# Mutating an antibody Fv against a NifU C-terminal domain protein

The target is a NIF system FeS cluster assembly NifU C-terminal domain-containing protein from Actinomycetota, possibly a single domain of it: MRTQVEETIEVIRPALQADGGDIILREVDETTGIVSVTLTGACGTCPASDQTLKAGIERIMRDRIDGITEVIAV

The starting antibody Fv is: VH: EVKLQESGGGLVQPGGSMKLSCVASGFTFDIYSMSWVRQSPEKGLEWVAEIRTKAADSATHYAESVKGKFIISRDDSKSRLYLQMNSLRAEDTGIYYCVLEKLSLGYLAYWGQGTSVTVSS VL: DIQLTQSPAFMAASPGEKVTITCSVSSSYSLSFIHWYQQKSETSPKPWIYGTSNLASGVPVRFSGSGSGTSYSLTISSMEAEDAATYYCQQNSYHPFTFGGGTKLEIK

Computed backbone of the complex, before any changes:
Amino acid sequence: MRTQVEETIEVIRPALQADGGDIILREVDETTGIVSVTLTGACGTCPASDQTLKAGIERIMRDRIDGITEVIAV
Amino acid sequence: EVKLQESGGGLVQPGGSMKLSCVASGFTFDIYSMSWVRQSPEKGLEWVAEIRTKAADSATHYAESVKGKFIISRDDSKSRLYLQMNSLRAEDTGIYYCVLEKLSLGYLAYWGQGTSVTVSS
Amino acid sequence: DIQLTQSPAFMAASPGEKVTITCSVSSSYSLSFIHWYQQKSETSPKPWIYGTSNLASGVPVRFSGSGSGTSYSLTISSMEAEDAATYYCQQNSYHPFTFGGGTKLEIK
Repeated sequence: MRTQVEETIEVIRPALQADGGDIILREVDETTGIVSVTLTGACGTCPASDQTLKAGIERIMRDRIDGITEVIAV
Repeated sequence: EVKLQESGGGLVQPGGSMKLSCVASGFTFDIYSMSWVRQSPEKGLEWVAEIRTKAADSATHYAESVKGKFIISRDDSKSRLYLQMNSLRAEDTGIYYCVLEKLSLGYLAYWGQGTSVTVSS
Repeated sequence: DIQLTQSPAFMAASPGEKVTITCSVSSSYSLSFIHWYQQKSETSPKPWIYGTSNLASGVPVRFSGSGSGTSYSLTISSMEAEDAATYYCQQNSYHPFTFGGGTKLEIK
């Protein structure tokens, strides 16, 4: 699970960086399927954008990785 | 400035085929997922298909209503998105929009002007 | 598939009137947020309100959004002629992305 999460983060990072942001993986709970990330730069400065951005990331992870349930911003 | 321009619509008979094209400019095309959304008076707005980036293995998703009939594709070297539509029926009639979901915004941020498809016997 | 039901389908309002448009999510689903799009005749939809309550760039402050779970709304505090349009709610948390049926708002 963690390796697949890391790979997925690298797939999406260029789009985040093009908009002045970045993403840091903090934790993967393989029991619950919860992934903890930190959103930095322009992506981390607006709470509303954080909500919709993390939901988009969560959708991509659920599509690519069995067992993912939620992505949370920490 | 982000610009999306669709083309290739027109009149087609039921059972026919048509290929839509969308030319993109003003952004780095190959790092974003792209979608088609259609609109008709009867059904309103309907998401049709999505294609992800080459880095994401160009993964595709389709609405159930078009699965097996439509094929979304992209040519990153030309900044173009395509929709091959086969076995067309009257319910496929509508305006087709090329749409960009900008991941940093988390919603369908940029829409083209649309191209009209009419399936009429 | 997540069904979004908008009410009313059609509405007319006088200048200065408060307008409220609702978007209901099918009873088997609960969402964290939805988006709203404005569409005027012969143009493509424009992002209007995102993440339930956040105004897209250039949207007048007389617009607001609220809601949670299965019930969401778009409100215009004081109707103006330029607000006449069709408004759509949308969810993109789960494939397939789905839209409400639209609310056509006219000026009296």

The site is largely helical, spanning V11 to D19 and A48 to R64. Initially, CDR-H3 lies against hydrophobic I12, L16, L53 and I60, with salt bridges to D19 and R59, while VL covers A48, Q51, T52, A55, R59 and R62. Numbering is sequential along each chain; binder residues carry VH or VL, and all others are the target's. Structures and outcomes alike are computed, with no experimental support. Each step mutates the reference, the best design so far.

1. Mutating R to I at VH position 52 and S to M at VL position 93 lowers predicted affinity. VH R52 packs on I60 and forms a salt bridge with D63, whereas isoleucine makes no steady contact. VL 93 keeps its backbone hydrogen bond to R62, so the VH change is the likelier cause.

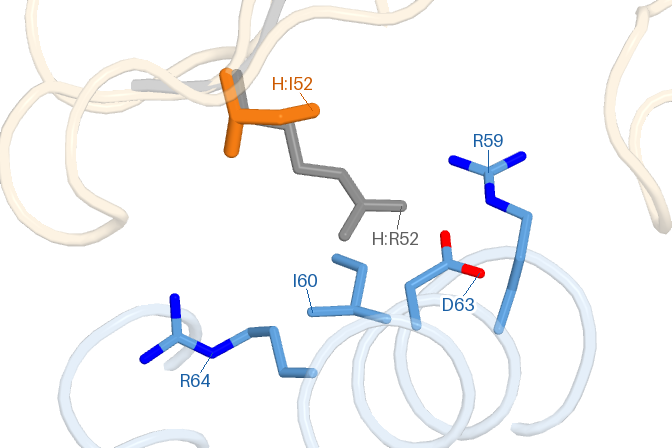
R to I at VH 52 near R59, I60, D63 and R64, with old side chains gray, new ones orange and target residues blue. These views use one predicted model apiece and draw its polar contacts as dashes; the description keeps to bonds found in a majority of the models.

2. For K to S at VH position 102, F to H at VL position 33 and H to R at VL position 95, predicted binding deteriorates sharply. No reliable pose emerges. The original residues supply a salt bridge to D19, packing on Q51, T52 and A55, and packing on R59, respectively; their contributions cannot be separated.

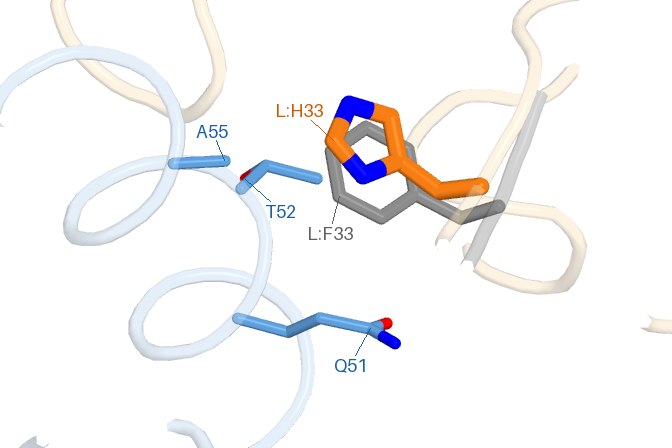
F to H at VL 33, overlaid on the earlier pose near Q51, T52 and A55.

3. With A to P at VH position 56, E to D at VH position 101 and L to I at VH position 105, modelled binding worsens greatly. The complex cannot be placed confidently. Aspartate may be too short to preserve the salt bridge from VH E101 to R59, although proline or isoleucine could also distort their loops.

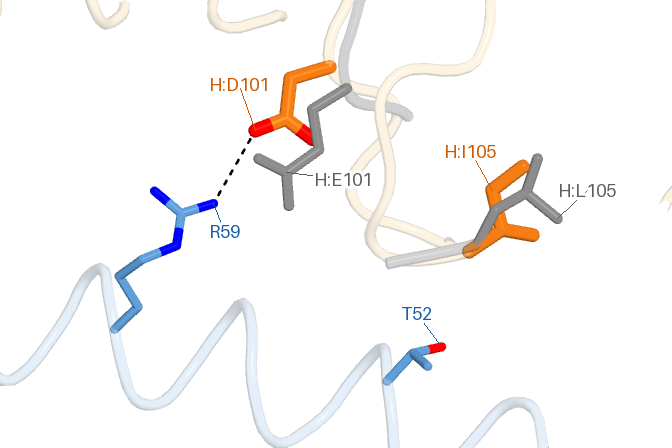
L to I at VH 105 and E to D at VH 101, with T52 and R59.

4. The variant with G to N at VH position 106, Y to Q at VL position 50 and N to F at VL position 54 is predicted to bind more weakly than the reference. The pose changes: both VL positions leave A48 for T31, the phenylalanine also touches T32, and VH N106 finds no steady partner.

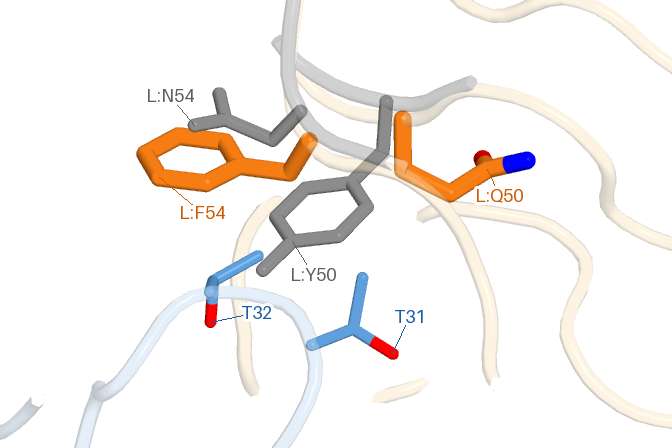
N to F at VL 54 and Y to Q at VL 50 near T31 and T32, with the old binder overlaid on the new pose.

5. Introducing E to L at VH position 50, E to Q at VH position 101 and N to D at VL position 92 greatly lowers expected affinity. The model settles on no dependable pose. All the original residues lie near R59, and removing the negative charges from VH plausibly costs more than the new aspartate restores.

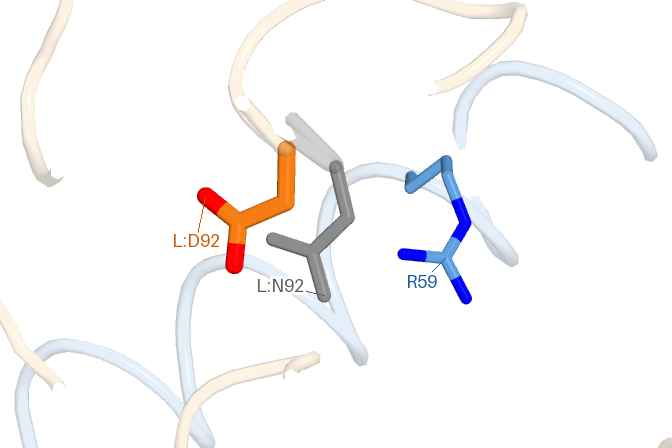
N to D at VL 92, overlaid on the earlier pose beside R59.

6. G to V at VH position 106 with F to P at VL position 97 counts as a heavy loss for predicted binding. The pose is uncertain. VH G106 just grazes T52 and L53, where a branched side chain may not fit, and proline removes the aromatic ring that packs on R59.

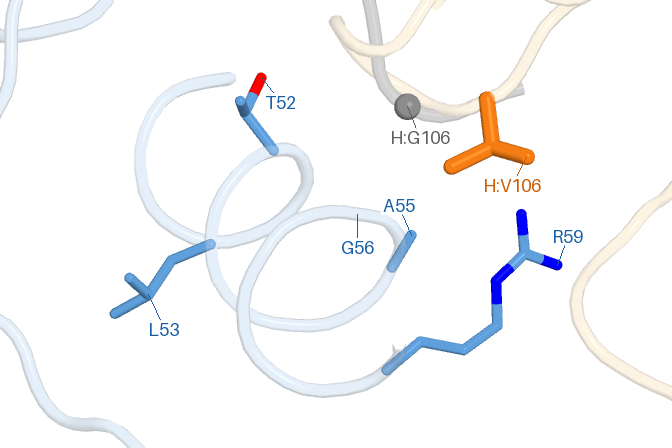
G to V at VH 106, with T52, L53, A55, G56 and R59.

7. The effect of G to P at VH position 106 and S to N at VL position 32 is a steep fall in predicted affinity. Again no trustworthy pose results. VL S32 only brushes Q51, so suspicion falls on the glycine, whose flexibility CDR-H3 may need.

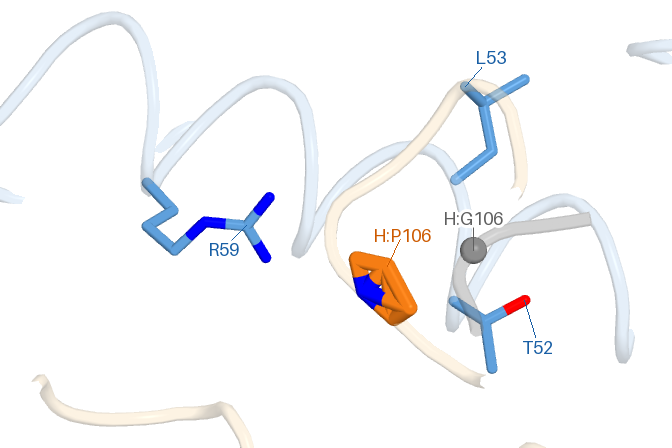
G to P at VH 106, overlaid on the earlier pose near T52, L53 and R59.

8. For R to Y at VH position 52 and H to R at VL position 95, computed binding improves, and this variant becomes the reference. Tyrosine hydrogen-bonds to D63 and removes a positive charge near R59. VL R95 takes over the salt bridge to D63, despite its own closeness to R59. VH D57 gains a salt bridge to R64, while contacts with R62 lapse. The same arginine appears in step 2, so its companions probably matter.

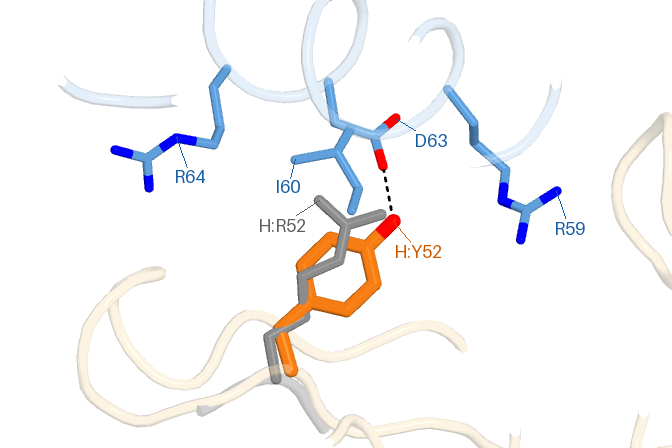
R to Y at VH 52, with R59, I60, D63 and R64.

9. Predicted binding with L to M at VH position 103 and R to M at VL position 95 worsens markedly. VH M103 keeps I12, L16 and G56 but loses L53. VL M95 still packs on R59 yet cannot form a salt bridge with D63, and a new hydrogen bond from VH H61 to D63 apparently does not compensate.

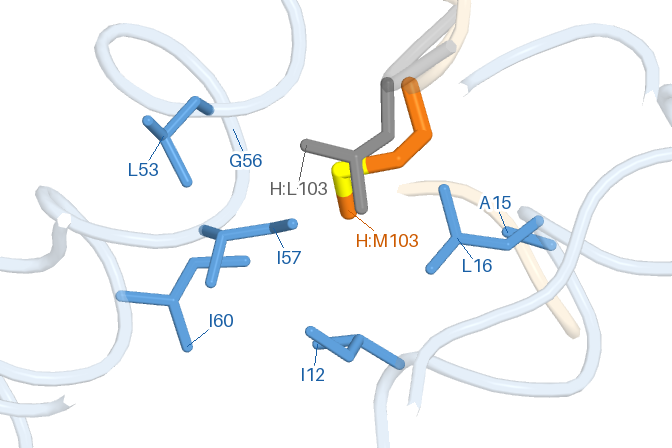
L to M at VH 103, among I12, A15, L16, L53, G56 and I60.

10. The variant carrying D to N at VH position 57, K to L at VH position 102 and G to P at VH position 106 is expected to bind far more weakly. The salt bridges to R64 and D19 both disappear, and the proline's packing on T52 seems a poor exchange.

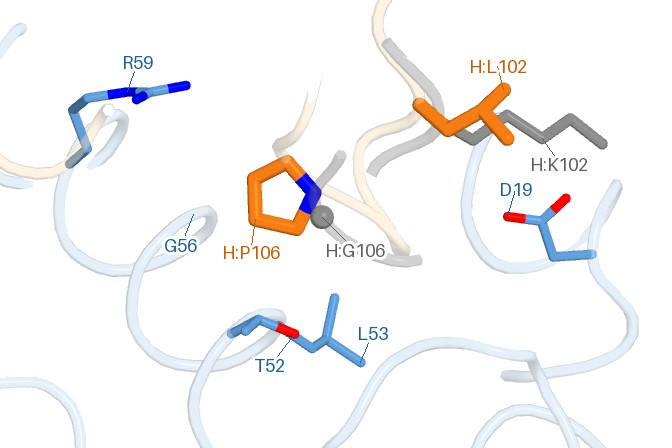
G to P at VH 106 and K to L at VH 102, with D19, T52, L53 and R59.

11. Introducing Y to V at VH position 52 and E to F at VH position 101 lowers modelled affinity. Valine loses the hydrogen bond and packing at D63, while phenylalanine trades the R59 salt bridge for packing on A55 and G56. Added hydrophobic contact appears not to replace these polar pairings.

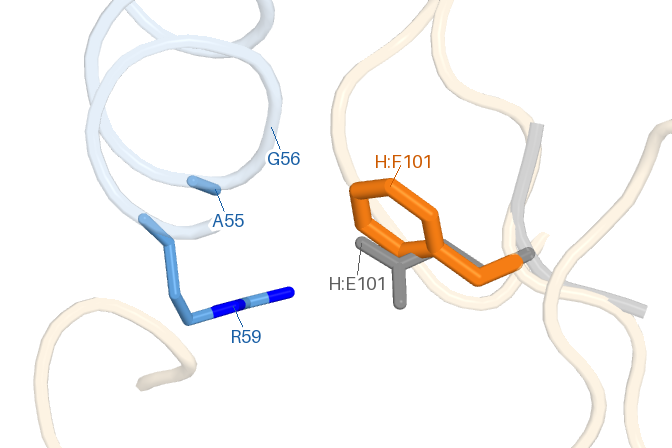
E to F at VH 101, with A55, G56 and R59.

12. S to M at VH position 104 with S to N at VL position 32 is about neutral for predicted binding, and neither is retained. Methionine gives up the hydrogen bond to D19 but packs on L16, D19, A42 and C43, while asparagine gains a backbone hydrogen bond with Q51. These changes may offset each other.

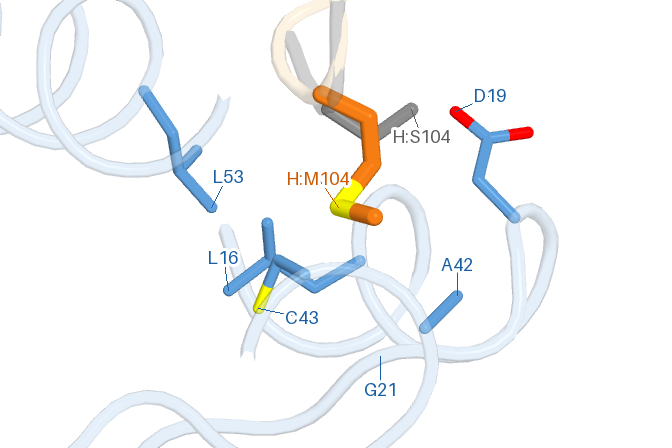
S to M at VH 104, with L16, D19, A42 and C43.

13. Mutating L to K at VH position 105 and N to Y at VL position 92 raises predicted affinity, and both are carried forward. Each position keeps its backbone hydrogen bond, to T52 and R59 respectively, so the contacts do not explain the gain.

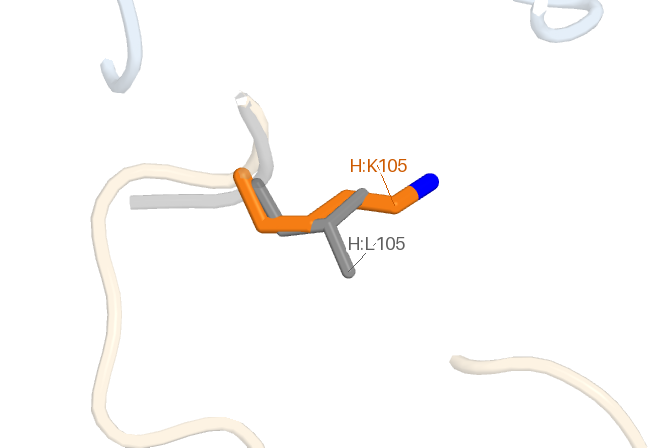
L to K at VH 105, with no target residue close enough to draw.

14. For D to Y at VH position 57 and G to N at VL position 51, expected binding deteriorates severely. Tyrosine forfeits the salt bridge to R64. Asparagine packs on A48 and Q51, but its bulk may shift the interface, as VH I31 loses A15 and VH L103 loses L53.

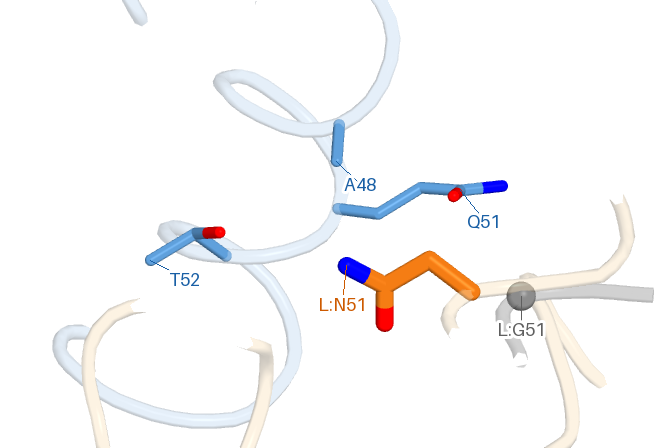
G to N at VL 51, with A48, Q51 and T52.

15. With Y to L at VH position 52 and S to H at VH position 104, computed binding worsens greatly. Leucine scarcely reaches D63, and histidine packs on D19 and C43 without the serine's hydrogen bond. Since step 12 tolerates losing that bond, the missing tyrosine is the stronger suspect.

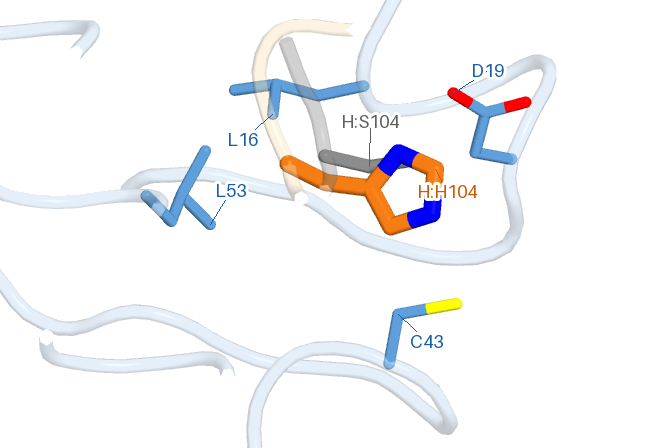
S to H at VH 104, with L16, D19, C43 and L53.

16. The variant with S to H at VL position 32 and R to S at VL position 95 is predicted to bind much more weakly. Histidine makes no steady contact, and serine loses the D63 salt bridge and most contact with R59. VL Y92 also loses its backbone hydrogen bond to R59, suggesting that the arginine supports neighbouring contacts.

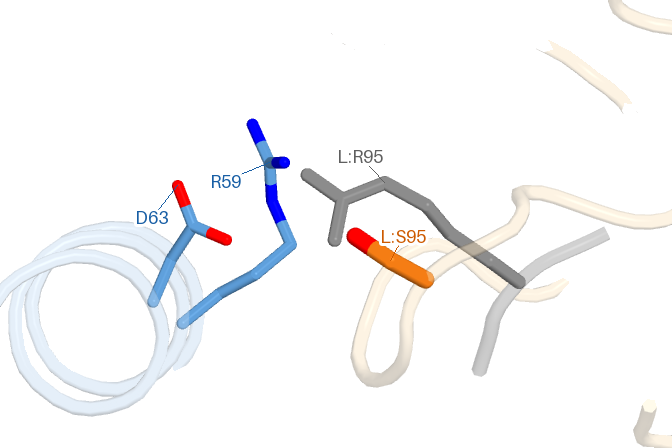
R to S at VL 95, with R59 and D63.

17. Introducing K to Q at VH position 102, L to V at VH position 103 and Y to I at VH position 107 raises predicted affinity, giving a new reference. Glutamine replaces the D19 salt bridge with a hydrogen bond. Valine keeps L16 and G56 and adds A15, but leaves I12, L53 and I60. VH 107 has no steady contact before or after. The shorter valine may let the loop reseat, as VH S104 takes over the backbone bond to T52, but no mutation can be credited alone.

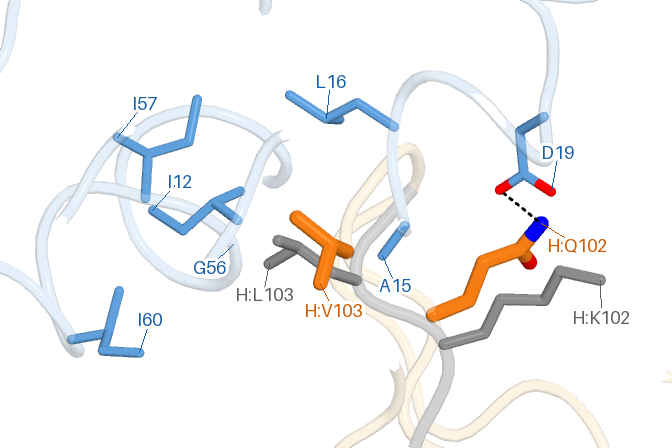
L to V at VH 103 and K to Q at VH 102, with I12, A15, L16, D19, G56 and I60.

18. Y to N at VL position 92 with R to G at VL position 95 is a large loss for modelled binding. VL Y92 packs on A55 and R59 and hydrogen-bonds to R59, whereas asparagine hardly touches R59. Glycine abandons the D63 salt bridge, and VH Y52 loses its hydrogen bond there, which suggests that these contacts are interdependent.

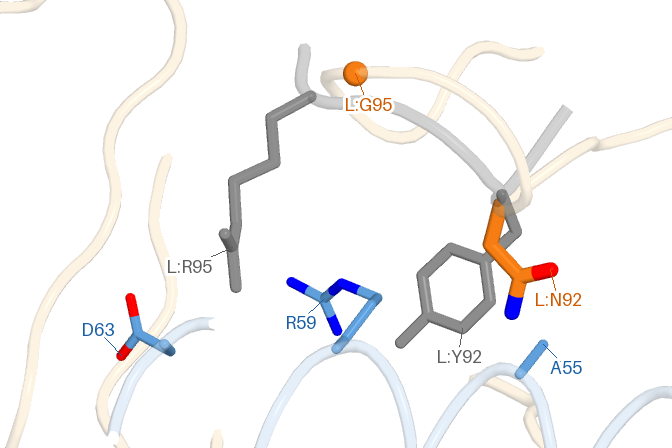
Y to N at VL 92 and R to G at VL 95, with A55, R59 and D63.

The best design combines the mutations of steps 8, 13 and 17. It has a confidently modelled interface and far better predicted binding than the start: VH: EVKLQESGGGLVQPGGSMKLSCVASGFTFDIYSMSWVRQSPEKGLEWVAEIYTKAADSATHYAESVKGKFIISRDDSKSRLYLQMNSLRAEDTGIYYCVLEQVSKGILAYWGQGTSVTVSS VL: DIQLTQSPAFMAASPGEKVTITCSVSSSYSLSFIHWYQQKSETSPKPWIYGTSNLASGVPVRFSGSGSGTSYSLTISSMEAEDAATYYCQQYSYRPFTFGGGTKLEIK

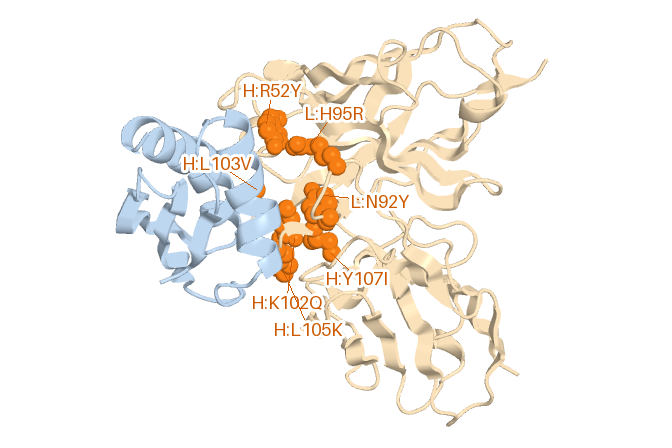
The final complex, with the target pale blue, the binder pale orange and the mutated side chains as orange spheres.

The predictions favor a binder that engages R59, D63 and R64 together: tyrosine at VH 52 and arginine at VL 95 for D63, aspartate at VH 57 for R64, and aromatic rings at VL 92 and VL 97 against R59. On the other helix, they favor hydrogen-bonding side chains at VH 102 and VH 104 for D19, beside a compact hydrophobic residue at VH 103 on A15, L16 and G56. They disfavor aliphatic residues at VH 52, loss of the charges at VH 57 or VL 95, and replacement of VH E101 or VH G106. Because every mutation is tested in combination, these preferences remain inferences.